An arginine on a helix of the target, an RNase H type-1 domain-containing protein from Sphingomonadales, is the landmark of the site considered here, offering both a positive charge and a long aliphatic stem. The site also takes in a helical surface bearing leucines and histidines, along with neighboring strand and loop residues. The binder is a nanobody. All structures and binding outcomes below are computational predictions, and none comes from an experiment.

Target sequence: MVAALAQRSLRLSRLKVYFDGGLRPEGMETAVVIRGEAHVRRDLGPGTSMDAEWLALLHAVALTRAIGWDAVVLIGDSAAVVAQANGVVRARGGDARHHAAFVEATAGQGPRVRYVKRAQNLAGGALARLHER

Starting nanobody: QVQLQESGGGLVQPGGSLRLSCTASESISSLYWIGWYRQISGKERELVARIYSSGDITDYSDSVKGRFTITRDNTKNTVYLQMNSLKRGDTAVYYCNALKLTAVGLLGIWGQGTQVTVSS

Predicted structure:
């Protein structure tokens, strides 16, 4: 009884995982915030803000595989990337390649992806703190 | 751990040609992308050309379209940048770069760079 109730409680609450991409002179960077901890990659090469955001989503997919994608929600502040990841808007050009990589990485059964305003994106805060000097 | 080795840089006259090579220490078909970036003295690194693992999608900067061609040879784990009709403005350090999607995230890999100098 107690173990079953604890199991159901965990399944009713998805872990929020924030992702954000950034551009710097030295290259693209990504941040993923899981349980308050920032996971950062830097120096990923020149690219667009859309490239960086997609790479951040792919970064979050990789880090959450072991947790289980049915137990998480991935949260970003690019409405375009979120809509493309959810299949609401068709990805085109280079974004189509990123979307294909997302589908392949998740075998079509990936985590839920949700939008938040930039001010509410913890991963954006993590990237900003890297550059506060 | 993936390593990239560049070769083919050098000095060439305007209008001349060079071919750069970049050999990876593992299969290039397992990389998300592989390609070439350059740094012109005093400027930030910029894309020249890159090719995605799925083969047919390439990105070129506008400044090199029609003059440069990226190709790959999966059997040699090598990508090539054929540079034709070289201009003085193409003088730069050319870097091979790759991105790998790993089980724990992203891995960006850079070569050490090769100098291309276009001068009479």
């Amino acid at each position: 009884m107690v173990a079953a109730l604890a199991q159901r409680s965990l399944r009713l609450s998805r872990l929020k995982v924030y992702f954000d991409g950034g551009l710097r002179p030295e290259g693209m960077e990504t941040a993923v915030v899981i349980r308050g901890e920032a996971h950062v990659r830097r120096d990923l090469g020149p690219g667009t803000s859309m490239d960086a955001e997609w790479l951040a989503l792919l970064h979050a997919v990789a880090l959450t595989r072991a947790i289980g994608w049915d137990a998480v929600v991935l949260i970003g502040d690019s409405a375009a990337v979120v809509a493309q990841a959810n299949g609401v808007v068709r990805a085109r050009g280079g974004d189509a390649r990123h979307h294909a990589a997302f589908v392949e990485a998740t075998a079509g059964q990936g985590p839920r992806v949700r939008y938040v305003k930039r001010a509410q994106n913890l991963a954006g805060g993590a990237l900003a703190r890297l550059h506060e000097r | 751990q993936v390593q990239l080795q560049e070769s083919g840089g050098g000095l060439v006259q305007p209008g001349g040609s060079l071919r750069l090579s970049c050999t990876a220490s593992e299969s290039i078909s397992s990389l998300y992308w592989i390609g070439w970036y350059r740094q012109i003295s005093g400027k930030e690194r910029e894309l020249v050309a890159r090719i995605y693992s799925s083969g047919d999608i390439t990105d070129y900067s506008d400044s090199v379209k029609g003059r440069f061609t990226i190709t790959r040879d999966n059997t040699k784990n090598t990508v090539y940048l054929q540079m034709n009709s070289l201009k003085r403005g193409d003088t730069a350090v050319y870097y091979c770069n790759a991105l790998k999607l790993t089980a724990v995230g992203l891995l960006g890999i850079w070569g050490q760079g090769t100098q291309v100098t276009v001068s009479s």

Numbering is sequential along each chain and follows no antibody scheme. In the starting model, Y52 and I57 of CDR2 rest against that arginine, target R97, while binder R50 forms a salt bridge with target D51. Target L55 is covered by Y32 and W33 of CDR1 and by L99 and L106 of CDR3, and Y32 also hydrogen-bonds to target H98. Framework residues Y37, R45 and W110 meet the target loop spanning D43 to P46. Each round modifies the reference, meaning the best design so far, and is compared with it.

## Round 1: A103P + L106I

With A103P + L106I in CDR3, predicted affinity increases, and the variant becomes the reference. I106 keeps the backbone hydrogen bond to target R41 and the contact with target H59, but exchanges target L55 for R41 and L44. P103 only grazes target A62 and R65. A better fit of the branched isoleucine or a stiffer loop could be responsible; the two effects are not separated.

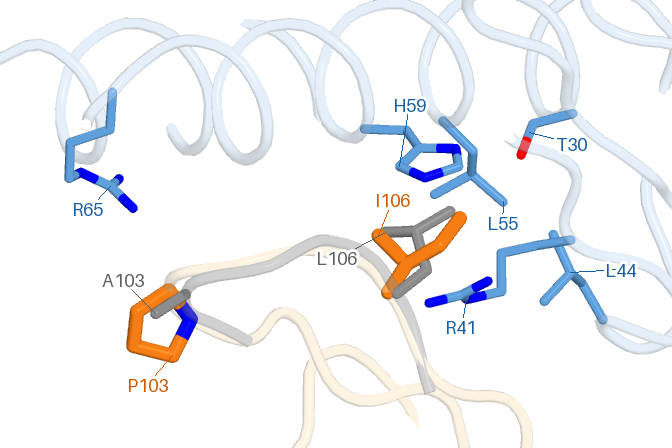
L106I and A103P near target R41, L44, L55, H59 and R65, with old side chains in gray, new ones in orange and target residues in blue. Dashes in these pictures mark polar contacts in a single prediction; the text follows the consensus of the predictions, so the two can differ.

## Round 2: Y32V + Y52D + G105Q

Y32V + Y52D + G105Q, spread over all three CDRs, decreases predicted affinity sharply and is discarded. Y32 lies against target L55, R97, H98 and A101 and hydrogen-bonds to H98, whereas valine offers only a backbone hydrogen bond to R97. D52 still touches target R97 but forms no salt bridge, Q105 remains peripheral, and binder W33 loses target M28. Removal of the aromatic rings is the likeliest cause.

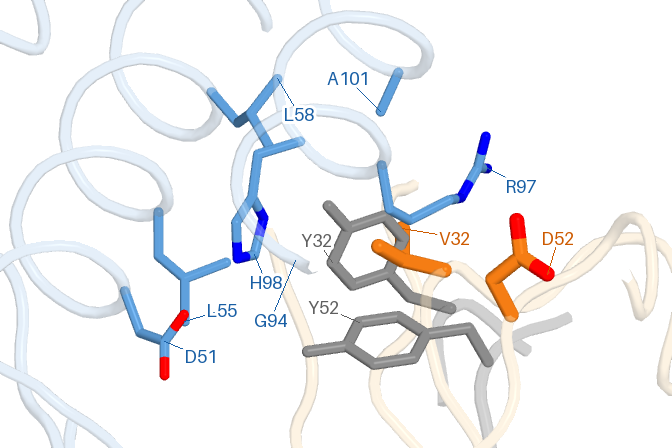
Y32V and Y52D with target L55, R97, H98 and A101.

## Round 3: Y52F + S54L

The CDR2 pair Y52F + S54L produces a large decrease in predicted affinity, so the reference stands. The contacts do not account for this. F52 stays against target R97, L54 reaches target A100 where serine had no stable partner, and binder Y32 and D59 gain target L58 and R97, respectively. The tyrosine hydroxyl may matter, although its removal is not tested alone.

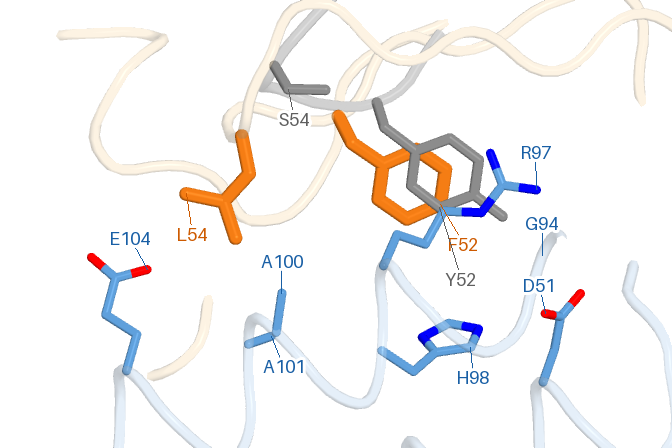
Y52F and S54L beside target D51, R97, A100 and E104.

## Round 4: S54L + L99I + L101F

Under S54L + L99I + L101F, predicted affinity increases, and all three substitutions are carried forward. In CDR3, F101 extends the leucine's contact with target L58 to H59 and A62, while I99 keeps target L44 and releases L55. Binder L54 meets target A100 and A101. Elsewhere, binder Y32 gains target L58, binder I106 regains target L55, and binder D59 forms a salt bridge with target R97.

Fuller hydrophobic coverage of the helices is a plausible explanation. The presence of S54L here also casts suspicion on Y52F in round 3.

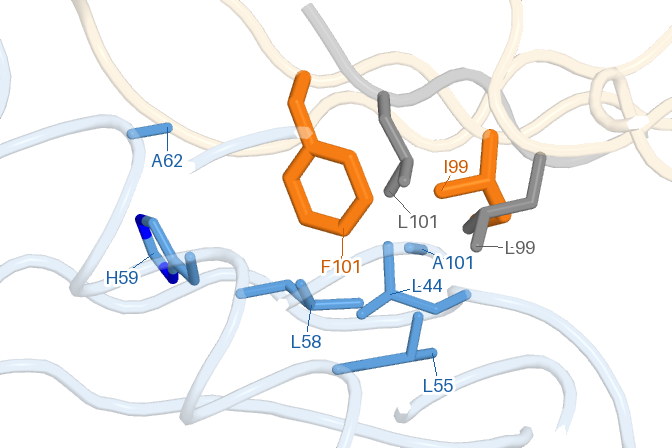
L101F and L99I with target L44, L55, L58, H59 and A62.

## Round 5: R50V + D59S

R50V + D59S in CDR2 decreases predicted affinity steeply and is not retained. In the reference, R50 pairs with target D51 and D59 with target R97. Neither neutral replacement can form a salt bridge, and the variant cannot be placed reliably on the target. This suggests that at least one of these charged residues helps orient the binder.

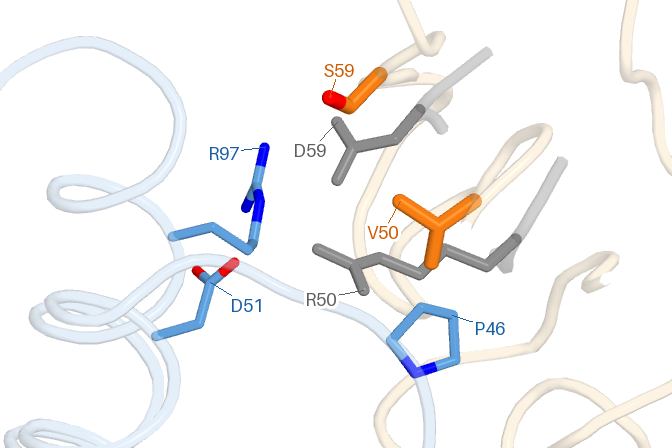
R50V and D59S shown with target P46, D51 and R97.

## Round 6: I57V + F101L

For I57V + F101L, predicted affinity decreases, leaving the reference in place. V57 still meets target R97. L101, however, keeps only target L58, giving up H59 and A62, and binder I106 loses target L55. These losses reverse some gains of round 4 and point to the phenyl ring as useful, though the shorter valine may contribute.

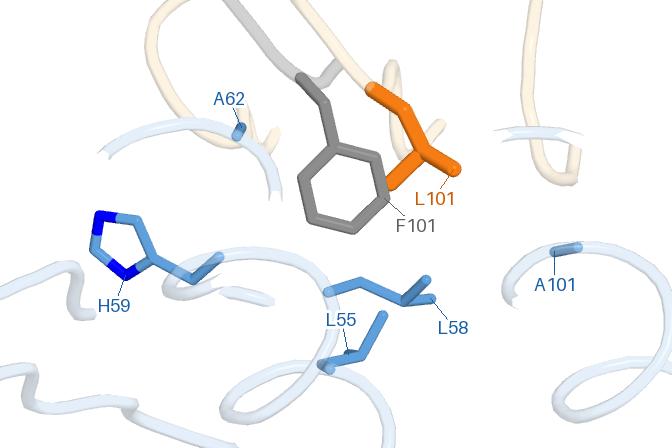
F101L next to target L55, L58, H59 and A62.

## Round 7: Y52N

Y52N alone causes a large decrease in predicted affinity, and tyrosine is kept. Asparagine still contacts target R97, while binder L54 loses target A100 and binder W33 and F101 gain target H98 and L55, respectively. Merely touching the arginine thus appears insufficient. Tyrosine offers a broad ring suited to lying along an arginine, plus a hydroxyl, and the results with aspartate and phenylalanine are consistent with a need for both.

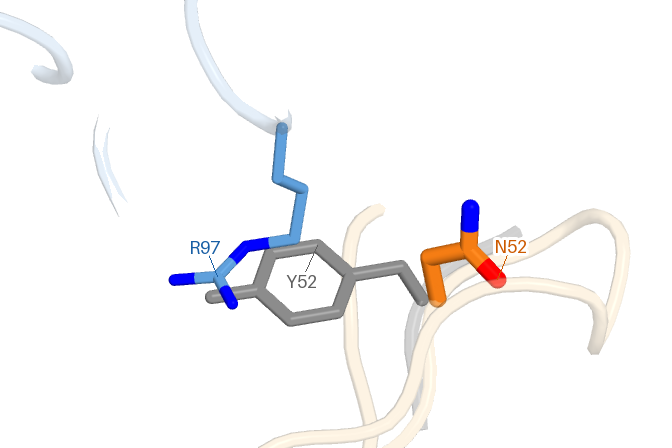
Y52N beside target R97.

## Round 8: Y52F + F101D + L107S

Combining Y52F + F101D + L107S decreases predicted affinity greatly, and the variant is set aside. No dependable binding geometry emerges, so only the old contacts can be interpreted. Aspartate would put a charge where F101 covers target L58, H59 and A62, probably at a cost in desolvation. Loss of the Y52 hydroxyl, or of L107 at the fringe of target R41 and L44, may add to it.

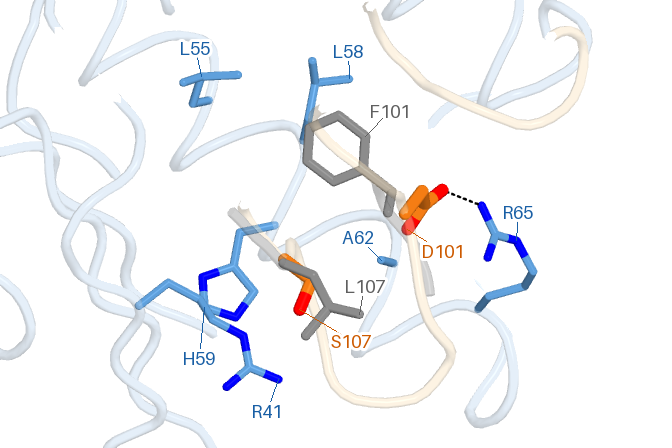
F101D and L107S with target R41, L58, H59 and A62.

## Round 9: V104E

The CDR3 substitution V104E increases predicted affinity and enters the reference. Valine and glutamate both make only glancing contact with target R41 and L63, and no salt bridge appears, so the contacts leave the gain unexplained. One possibility is that this marginal position is poorly suited to a nonpolar, β-branched side chain.

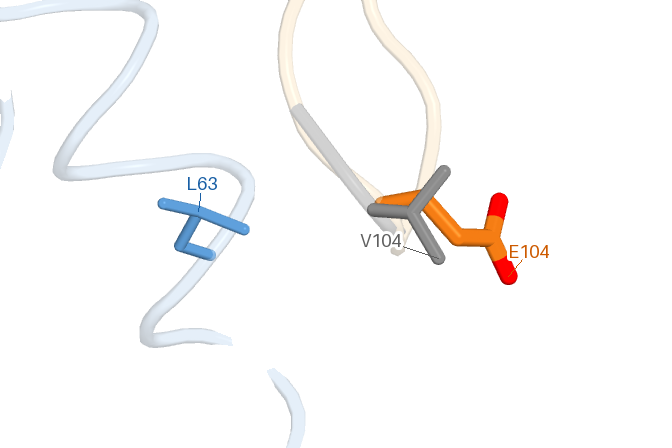
V104E near target L63.

## Round 10: I57P

I57P leaves predicted affinity essentially unchanged, and the reference keeps isoleucine. Proline lies against target R97 just as isoleucine does, suggesting that a compact nonpolar side chain can serve at this CDR2 position.

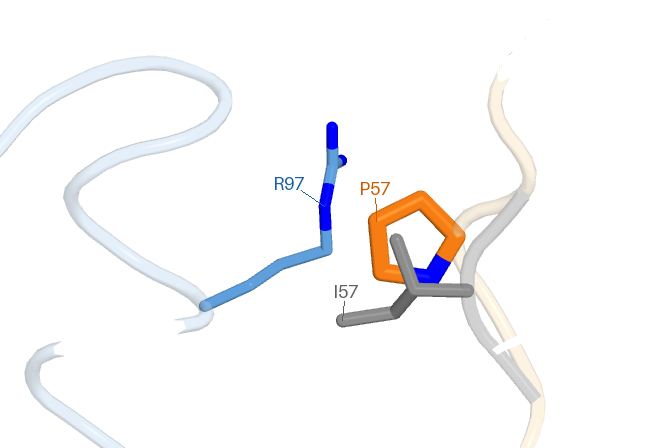
I57P beside target R97.

## Round 11: Y32L + F101Y

After Y32L + F101Y, predicted affinity decreases sharply, and neither substitution is kept. L32 only skims target L55, L58 and A101 and lacks the hydrogen bond to target H98. Y101 retains target L58 and A62 but trades H59 for A105. Among other shifts, binder T58 loses a backbone hydrogen bond to target R97. As in round 2, losing Y32 is a likely cause, although the added hydroxyl at binder position 101 may also fit poorly.

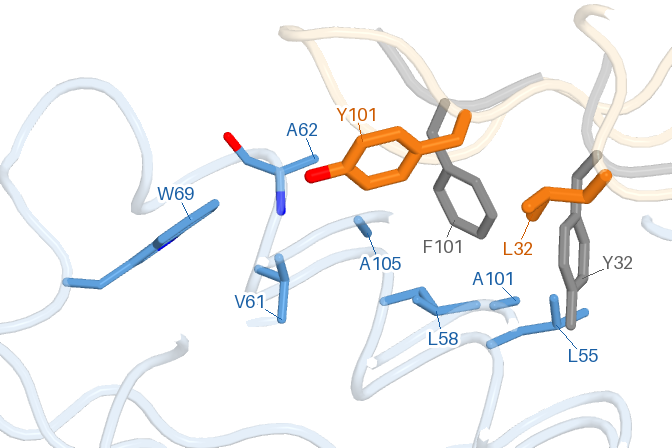
Y32L and F101Y among target L55, L58, A62, A101 and A105.

## Round 12: I99L + E104I

I99L + E104I in CDR3 brings a large decrease in predicted affinity and is dropped. L99 contacts target L55 in place of L44, while I104, like the glutamate, hardly reaches target R41 and L63. These modest shifts do not readily explain so large an effect. Both the lost L44 contact and the return of a β-branched hydrophobic residue at binder position 104 are candidates.

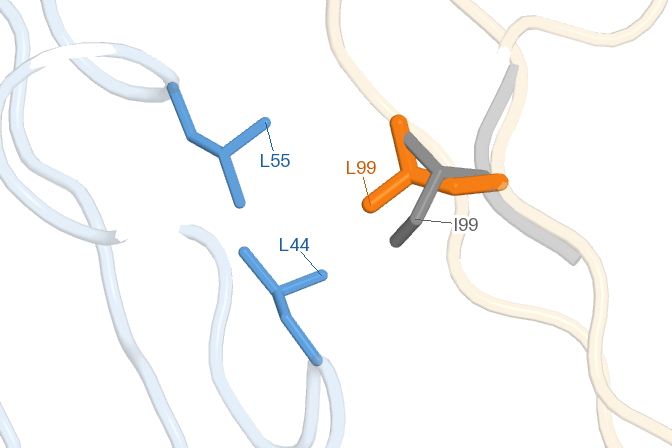
I99L with target L44 and L55.

## Round 13: I57Q + D59Y + T102Y

With I57Q + D59Y + T102Y, predicted affinity decreases strongly, and the reference is unchanged. Q57 remains on target R97, but Y59 loses the salt bridge to it and finds no lasting partner. Y102, replacing a threonine that brushes target A62, hydrogen-bonds to target R41, and binder R50 gains a hydrogen bond to the backbone of target P46. These additions apparently fail to compensate, which, together with round 5, suggests a role for the D59 charge.

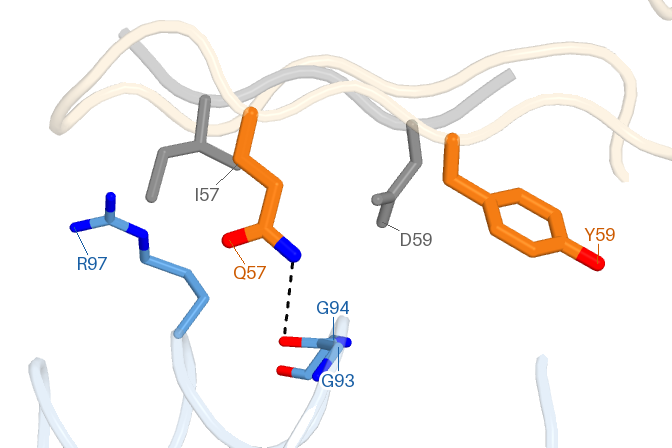
I57Q and D59Y near target G93, G94 and R97.

## Round 14: E104Y

Binder substitution E104Y has no appreciable effect on predicted affinity, so glutamate stays. Tyrosine is similarly marginal to target R41 and L63. Because a neutral residue does about as well, negative charge is unlikely to be the sole source of the gain in round 9.

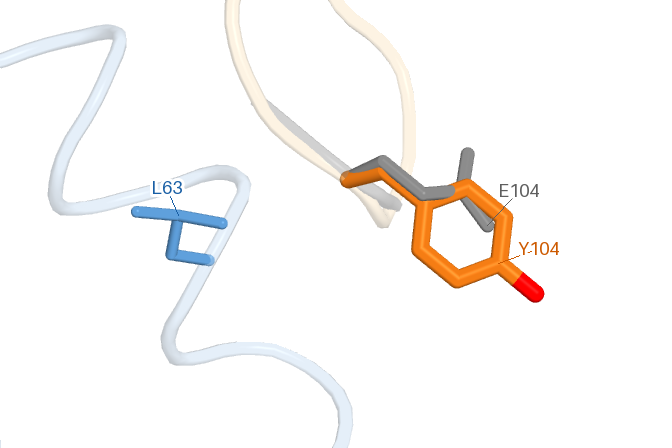
Binder E104Y near target L63.

## Round 15: I106K + L107P + G108R

The consecutive CDR3 substitutions I106K + L107P + G108R decrease predicted affinity by a wide margin and are not adopted. The nanobody docks differently. Whereas I106 hydrogen-bonds through the backbone to target R41 and contacts R41, L44, L55 and H59, K106 lies on target A100. P107 has no stable contact, and R108 forms a salt bridge with target E104. Added charges and a constrained backbone probably spoil the original hydrophobic fit.

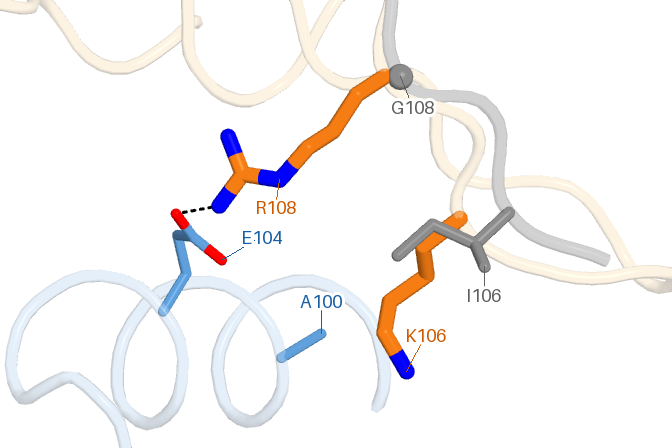
I106K and G108R with target A100 and E104, the old binder superimposed on the new pose.

## Round 16: Y32Q + N97I + E104L

Y32Q + N97I + E104L gives a steep decrease in predicted affinity, and the reference is retained. The modelled complex is too uncertain to assign new contacts. Binder N97 and E104 scarcely meet the target in the reference, so losing the Y32 ring from target L55, L58, H98 and A101 is the simplest explanation, though the other substitutions could disturb CDR3.

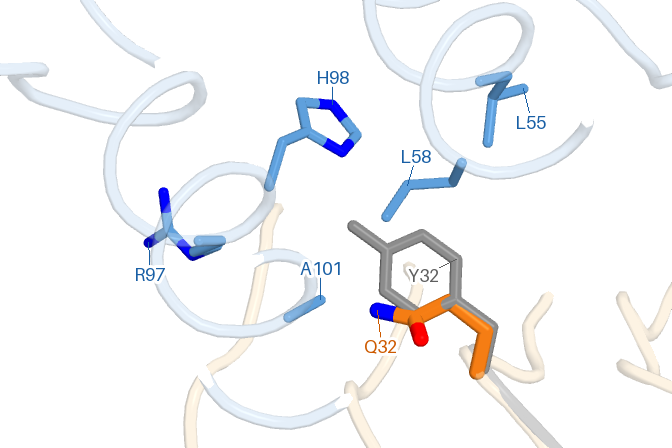
Y32Q with target L55, L58, H98 and A101, the variant superimposed on the earlier design's pose.

## Final design and site preferences

The best design is the reference established in round 9. It carries S54L + L99I + L101F + A103P + V104E + L106I, with a confidently modelled interface and a predicted affinity far above that of the starting nanobody.

Final sequence: QVQLQESGGGLVQPGGSLRLSCTASESISSLYWIGWYRQISGKERELVARIYSLGDITDYSDSVKGRFTITRDNTKNTVYLQMNSLKRGDTAVYYCNAIKFTPEGILGIWGQGTQVTVSS

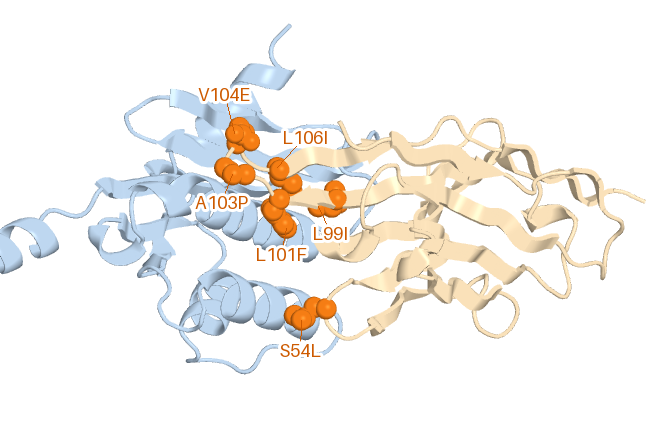
The final complex, with the target in pale blue, the binder in pale orange and side chains that differ from the start as orange spheres.

The predictions favor aromatic side chains on the target's helices: Y52 against target R97, Y32 across target L55, L58, H98 and A101, and F101 over target L58, H59 and A62. Only Y52 is supported by a single substitution; the others are inferred from combinations. Around them, the favored design places aliphatic L54 near target A100, and I99 and I106 on target L44, with a backbone hydrogen bond linking I106 to target R41. It also keeps complementary charges, binder R50 opposite target D51 and binder D59 opposite target R97.

There is some latitude at binder position 57, which accepts isoleucine or proline, and at 104, where glutamate and tyrosine fare alike. The predictions argue against replacing Y32 or Y52, shrinking F101 or making it polar, removing the CDR2 salt bridges, and introducing charge where CDR3 meets the target's leucines.